# Minibinder design review: a DinB-like domain-containing protein

The target was a DinB-like domain-containing protein from Actinomycetota.

Target sequence: MDPSFVADYRAATEDFLAAAALAEPADLDRRRAGGWSARQVIHHVADSETQSYARLRRLLAEPGTLIQGYDEGAWAACATLGYEELPVEHALDVIRAVRTASADLLERLAPEDLALEGRHSESGAYSVATWLETYTRHPREHARQLAEALAAPDGR

Starting binder sequence: SYERVVRFVVDLEVSLNFTAEEAREFFERMLPRIAREFGLSPEEIEEALELFDREWEEAAAEASS

In silico complex, binder last:
Amino acid sequence: MDPSFVADYRAATEDFLAAAALAEPADLDRRRAGGWSARQVIHHVADSETQSYARLRRLLAEPGTLIQGYDEGAWAACATLGYEELPVEHALDVIRAVRTASADLLERLAPEDLALEGRHSESGAYSVATWLETYTRHPREHARQLAEALAAPDGR
Amino acid sequence: SYERVVRFVVDLEVSLNFTAEEAREFFERMLPRIAREFGLSPEEIEEALELFDREWEEAAAEASS
Repeated sequence: MDPSFVADYRAATEDFLAAAALAEPADLDRRRAGGWSARQVIHHVADSETQSYARLRRLLAEPGTLIQGYDEGAWAACATLGYEELPVEHALDVIRAVRTASADLLERLAPEDLALEGRHSESGAYSVATWLETYTRHPREHARQLAEALAAPDGR
Repeated sequence: SYERVVRFVVDLEVSLNFTAEEAREFFERMLPRIAREFGLSPEEIEEALELFDREWEEAAAEASS
């Protein structure tokens, strides 16, 4: 029996990777004023996926765990993290590997496992269902953001 | 599938309020990249363009009504 949430989670991964494949070296740094380039979006999604990896496993293995928010803007602005300079290949590898591994775990869930909770540092209850909604939506939002960067007017 | 990506591009262009000319120009820039990613044959490239034209006209008509 095919749980629709796992199929949708996998489809969201493919949606992001297909959008990222539209970004070629000539366009990686194209951006609208005040927005991110495709390069920056890809690095952000990779870093966000490392958070998603740990969060899912903690919710499943450590009932009541603390889910700590992180300052994604500070990460994107940190020069050493290289959002504006680093090649995207390894970031794409991270995204693919993390989401593949997490989808394998999602296939093992019983329906009641979606209600397993931890505590988010700012929002309170944070369940596997919350995790699933967030990380199914997030790559699709960023696929659009990436494509918007590619569609930016040619700099004149 | 490549059709999903074509529809994704159309939806993006409508939401960005592209003119028909801007929409076609951007799609034509993306089409070779779509073709490479999905290994499209020349026939499938023509089908992708036909799909784009159909989806754009439908989406643009709905947005203006």

All structures and outcomes described here were computed predictions, and no binding was measured.

## F to V at position 26

In the starting binder, F26 on helix 2 rested against target L150 and A151. Modeling suggested that, with valine there, the binder lost much of its affinity, so the starting design remained the parent, the best design so far. The candidate could not be placed reliably on the target. Valine was probably too short to cover this nonpolar patch.

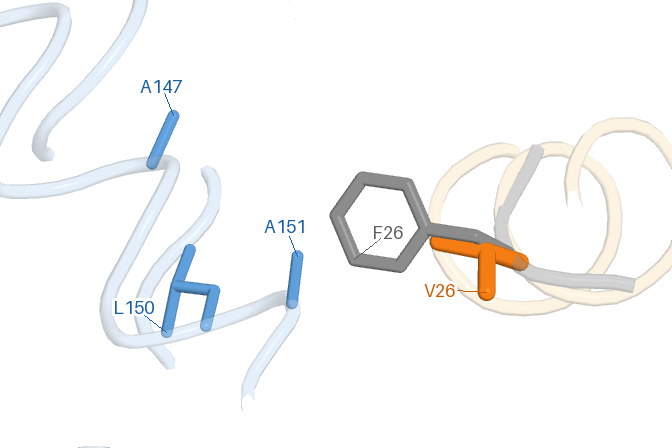
F to V at position 26, overlaid on the parent's pose, with the old side chain gray, the new one orange and target A147, L150 and A151 blue. Throughout, dashed lines are the polar contacts of just the one model drawn; the description keeps to bonds found in a majority of the models.

## F to S at position 8

Binder F8, on helix 1, lay against target A19, A143, R144 and A147. Computationally, the candidate carrying serine bound far less favorably than the parent and was dropped. S8 made no lasting contact, and the binder sat differently. A small polar group presumably could not replace a ring that bridged target helices.

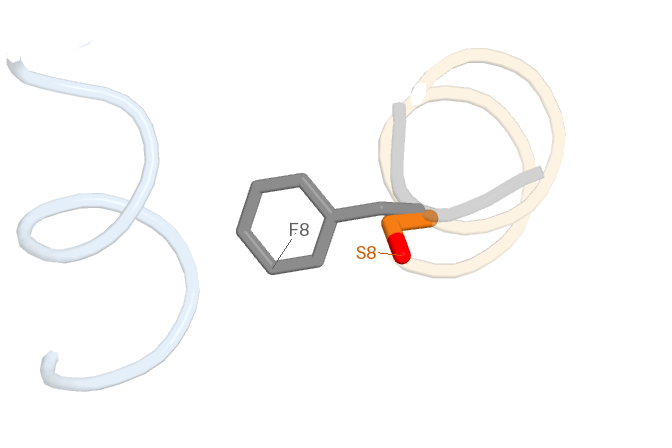
F to S at position 8, with the parent overlaid on the new pose and no target residue near enough to draw.

## L to H at position 12

Further along helix 1, L12 touched target R144, A147 and E148. Swapping in histidine gave a much weaker predicted binder, and leucine stayed. No dependable binding arrangement emerged. The flat, polar ring may have suited neither the alanine nor the hydrocarbon stems of its charged neighbors.

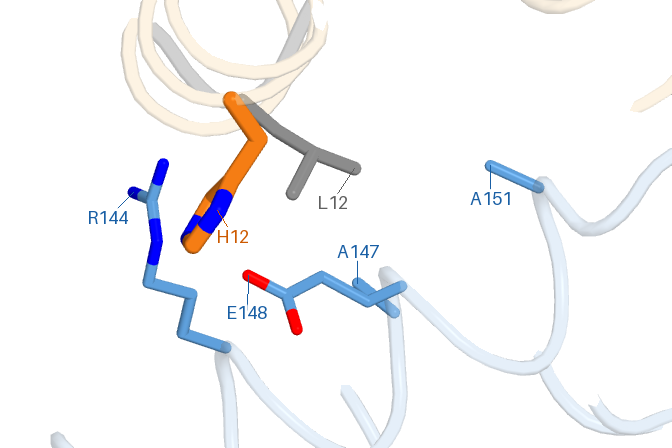
L to H at position 12, overlaid on the parent's pose beside target R144, A147, E148 and A151.

## R to A at position 29

R29, on binder helix 2, formed a salt bridge with target D27 and a hydrogen bond to the backbone of target L150, while lying near the target's like-charged R30. Once alanine replaced it, the modeled interaction was undermined, and the parent stood. A29 touched target A151 in an altered pose. Losing the polar links apparently outweighed any relief from charge repulsion.

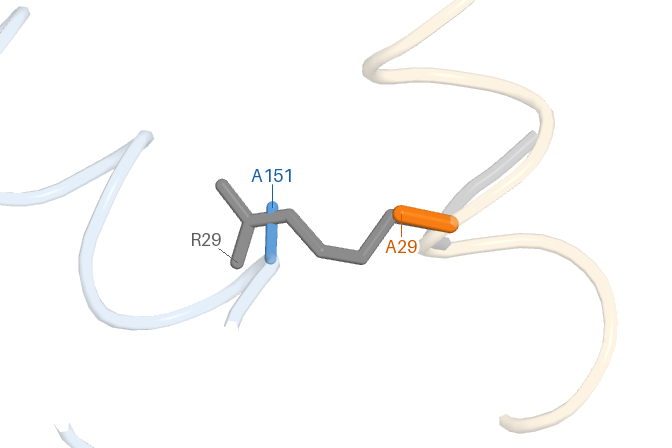
R to A at position 29 near target A151, with the parent overlaid on the new pose.

## F to I at position 8

This substitution put a branched aliphatic side chain in place of the ring contacting target A19, A143, R144 and A147. With isoleucine applied, binding was predicted to be sharply reduced, so F8 was retained. The candidate's placement was uncertain. Hydrophobicity alone seemed insufficient here, suggesting that the ring's reach or flat shape mattered.

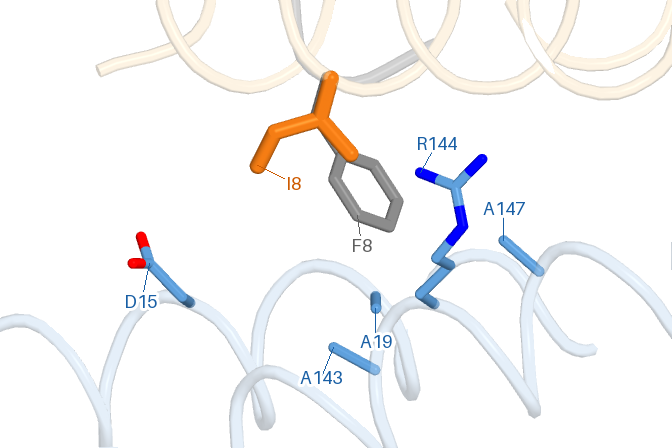
F to I at position 8, overlaid on the parent's pose among target D15, A19, A143, R144 and A147.

## S to I at position 15

S15, late in binder helix 1, hydrogen-bonded to target R144. With isoleucine, the modeled binder held the target far less firmly and was set aside. It found no trustworthy pose. A bulky nonpolar group may have been hard to accommodate beside the arginine's charged tip.

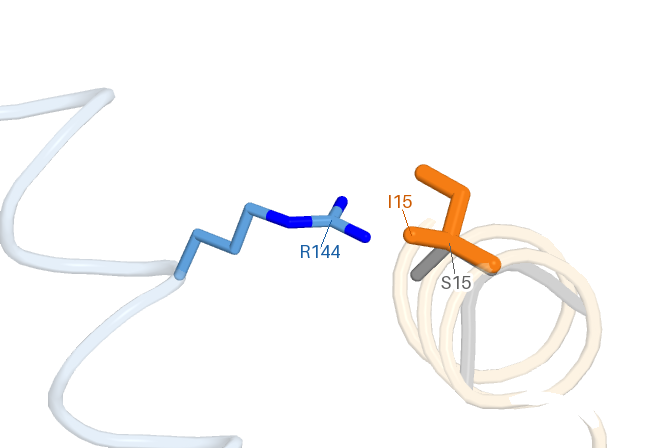
S to I at position 15, overlaid on the parent's pose next to target R144.

## E to V at position 37

On binder helix 2, E37 leaned against target A21. Modeling suggested that the binder gained affinity upon substitution with valine, and this candidate became the parent. V37 kept the contact with A21, while binder L16 newly met target E148. Valine likely matched the alanine's methyl group better than a charged side chain did, although the added contact elsewhere could also have contributed.

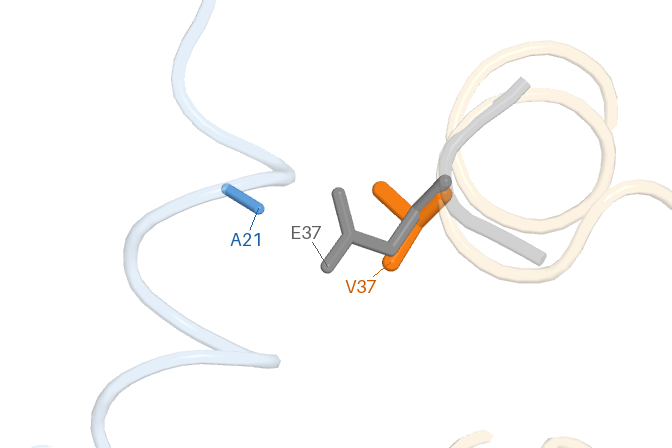
E to V at position 37, beside target A21.

## R to H at position 36

The neighboring binder residue, R36, lay against target E24 and formed a salt bridge with it. Computationally, the candidate carrying histidine bound unfavorably compared with the parent and was not kept. H36 had no persistent partner, though binder V5 gained contact with target L22. Shorter and mostly uncharged, histidine probably could not sustain the pairing with E24.

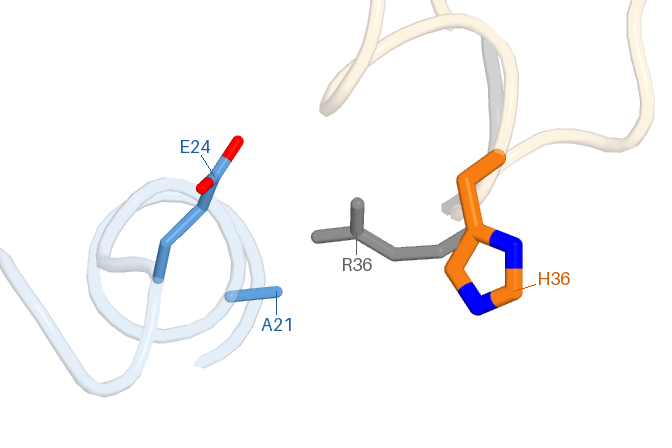
R to H at position 36, with target A21 and E24.

## R to Y at position 29

Binder R29 still linked target D27 and the L150 backbone, close to target R30. Swapping in tyrosine left a weaker binder by prediction, so arginine stayed. Y29 hydrogen-bonded to target D27 and R30, but the salt bridge and backbone bond disappeared. Elsewhere, binder F8 lost target A19, binder L12 lost target R144, and binder R33 lost its bond to the target L22 backbone. Together with the alanine result, this suggested that arginine's charge and reach helped seat the binder.

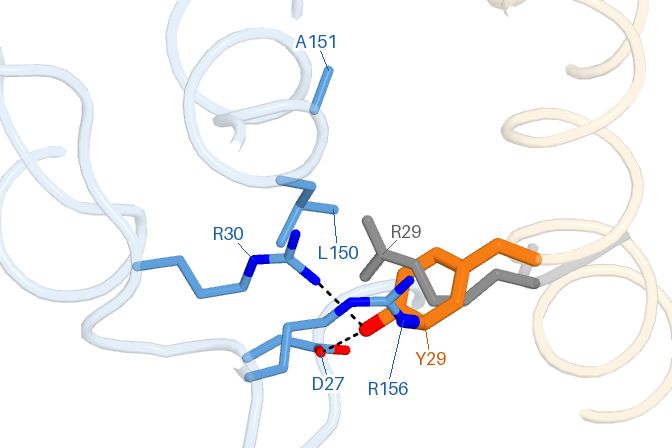
R to Y at position 29, with target D27, R30, L150, A151 and R156.

## L to V at position 12

This candidate shortened the helix 1 side chain lying against target R144, A147 and E148. Once valine was introduced, the predicted interaction was strengthened, and V12 joined V37 in the new parent. V12 retained leucine's partners, and F18, in the binder's loop, now reached target A151. A more compact side chain may have let the surfaces settle together.

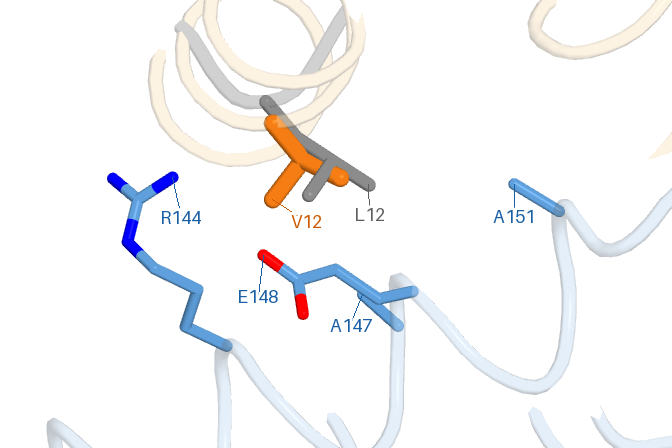
L to V at position 12, facing target R144, A147, E148 and A151.

## V to I at position 12

Isoleucine added a carbon to binder V12, which contacted target R144, A147 and E148. With this substitution applied, binding was expected to be roughly maintained, and the valine parent was kept. I12 touched the same residues, although binder S15 lost its hydrogen bond to target R144. Valine and isoleucine both branch next to the backbone, so that shape may have mattered more than size alone.

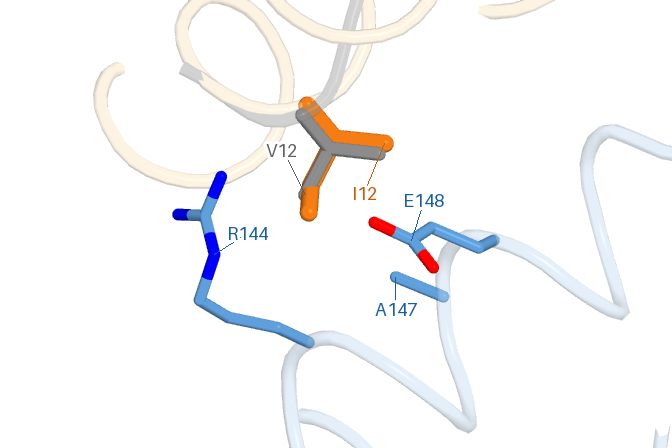
V to I at position 12, facing target R144, A147 and E148.

## R to G at position 7

R7, on binder helix 1, had no consistent contact with the target. With glycine, the binder was predicted to hold the target much less firmly, and the candidate was discarded. G7 also lacked a partner, and the bond from binder S15 to target R144 vanished. The contacts did not explain so large a loss, since the previous candidate shed that bond harmlessly. Glycine's flexibility may have destabilized the helix.

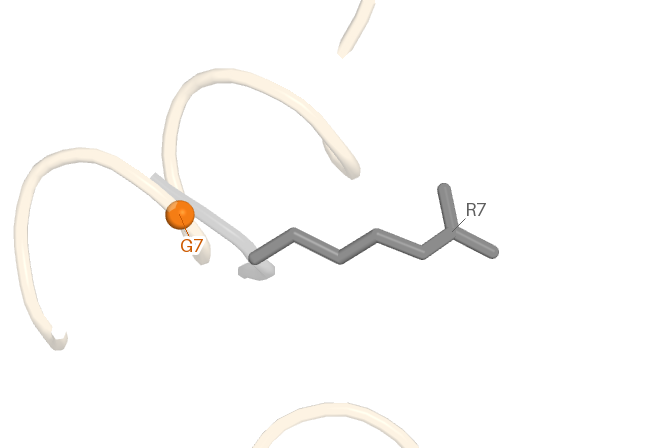
R to G at position 7, with no target residue close enough to show.

## R to M at position 4

Early in binder helix 1, R4 rested on target D15 and formed a salt bridge with it, near the positively charged target R140. Modeling suggested a large loss of affinity with methionine, so R4 remained. M4 only grazed D15. Binder F8 traded target A19 and A147 for D15, and binder S15 lost its bond to target R144. The salt bridge had plausibly kept helix 1 aligned.

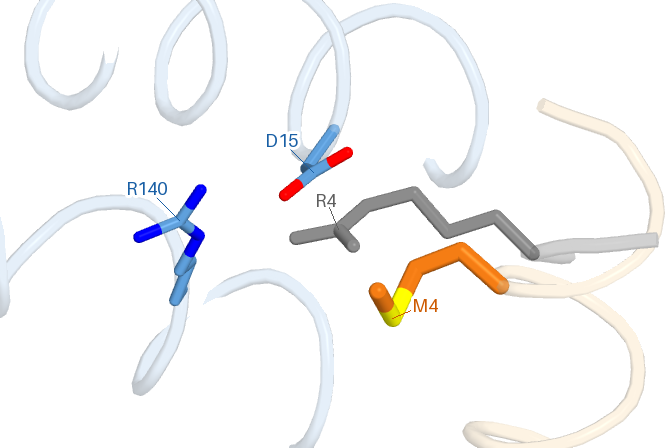
R to M at position 4, near target D15 and R140.

## F to A at position 8

Alanine removed the binder ring that still met target A19, A143, R144 and A147. Computationally, this candidate bound less favorably than the parent and went no further. A8 did not engage the target consistently. As with serine and isoleucine, the likely cause was a failure to fill the space occupied by phenylalanine.

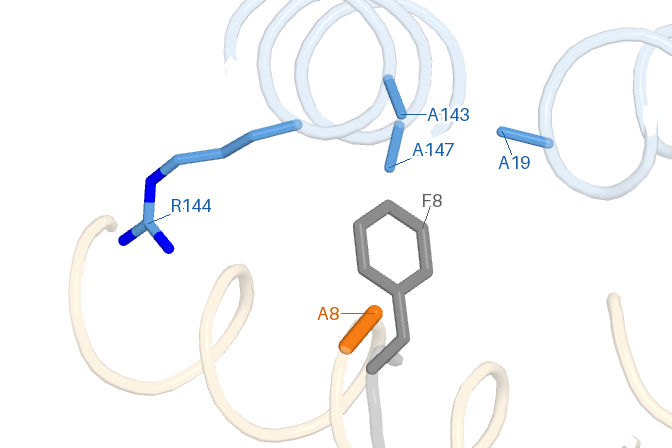
F to A at position 8, with target A19, A143, R144 and A147.

## S to N at position 15

Binder S15, hydrogen-bonded to target R144, was exchanged for a longer polar residue. With asparagine swapped in, the candidate ended up binding much like the parent in the model, and serine was retained. N15 merely brushed R144, and binder V12 lost contact with that arginine. The hydrogen bond therefore looked dispensable, and isoleucine's earlier penalty here more likely reflected its shape or nonpolar character.

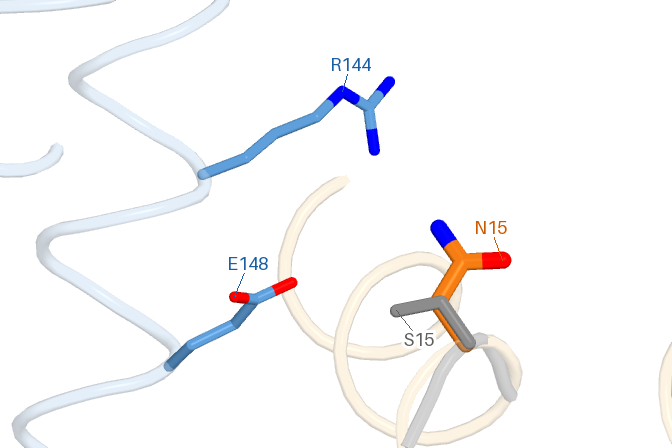
S to N at position 15, beside target R144 and E148.

## R to V at position 33

R33, on binder helix 2, lay across target L22 and E24, hydrogen-bonded to the L22 backbone and formed salt bridges with target E24 and D27. Once valine took its place, the computed interaction was severely undermined, and the parent stood. V33 still touched L22 and E24 but made no polar links. Binder I34 replaced binder M30 against target L22. Nonpolar contact apparently could not compensate for arginine's charge and hydrogen bonding.

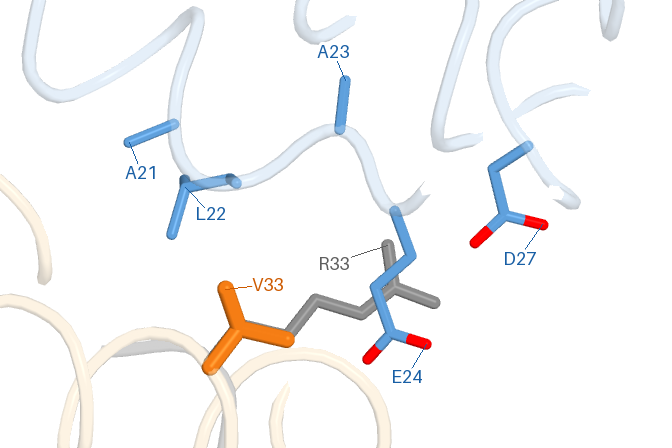
R to V at position 33, with target A21, L22, A23, E24 and D27.

## E to V at position 37 with L to V at position 12

The best design overall carried these two substitutions. It was predicted to bind better than the starting design, with a confidently modeled interface.

Final binder sequence: SYERVVRFVVDVEVSLNFTAEEAREFFERMLPRIARVFGLSPEEIEEALELFDREWEEAAAEASS

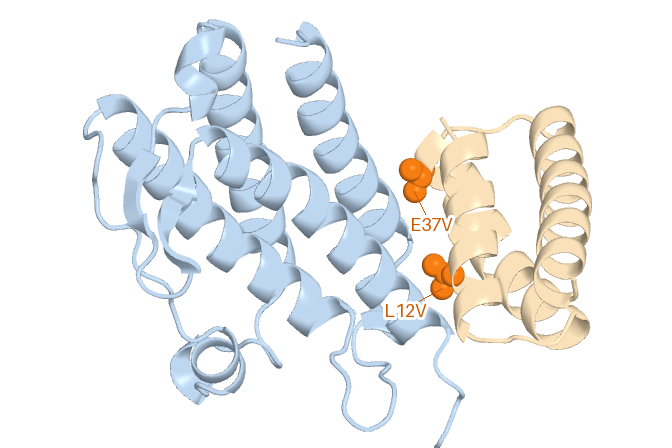
The whole final complex, with the target pale blue, the binder pale orange and the substituted side chains V12 and V37 as orange spheres.

The predictions favored a nonpolar center with closely matched shapes: phenylalanine at binder position 8 between target A19 and A147, phenylalanine at 26 against target L150 and A151, and valine or isoleucine at 12 against target R144, A147 and E148. Valine was preferred to glutamate at 37, opposite target A21. Binder L16, F18 and M30 added contacts but were never varied.

Around that center, the predictions favored arginines facing the target's acidic residues: binder position 4 with D15, 29 with D27, 33 with E24 and D27, and 36 with E24. This held even where a target arginine lay nearby. Position 15 accepted a small polar side chain, serine or asparagine. The models disfavored shrinking the phenylalanines at 8 and 26, removing those salt bridges, and placing histidine at 12, isoleucine at 15 or glycine within helix 1 at 7.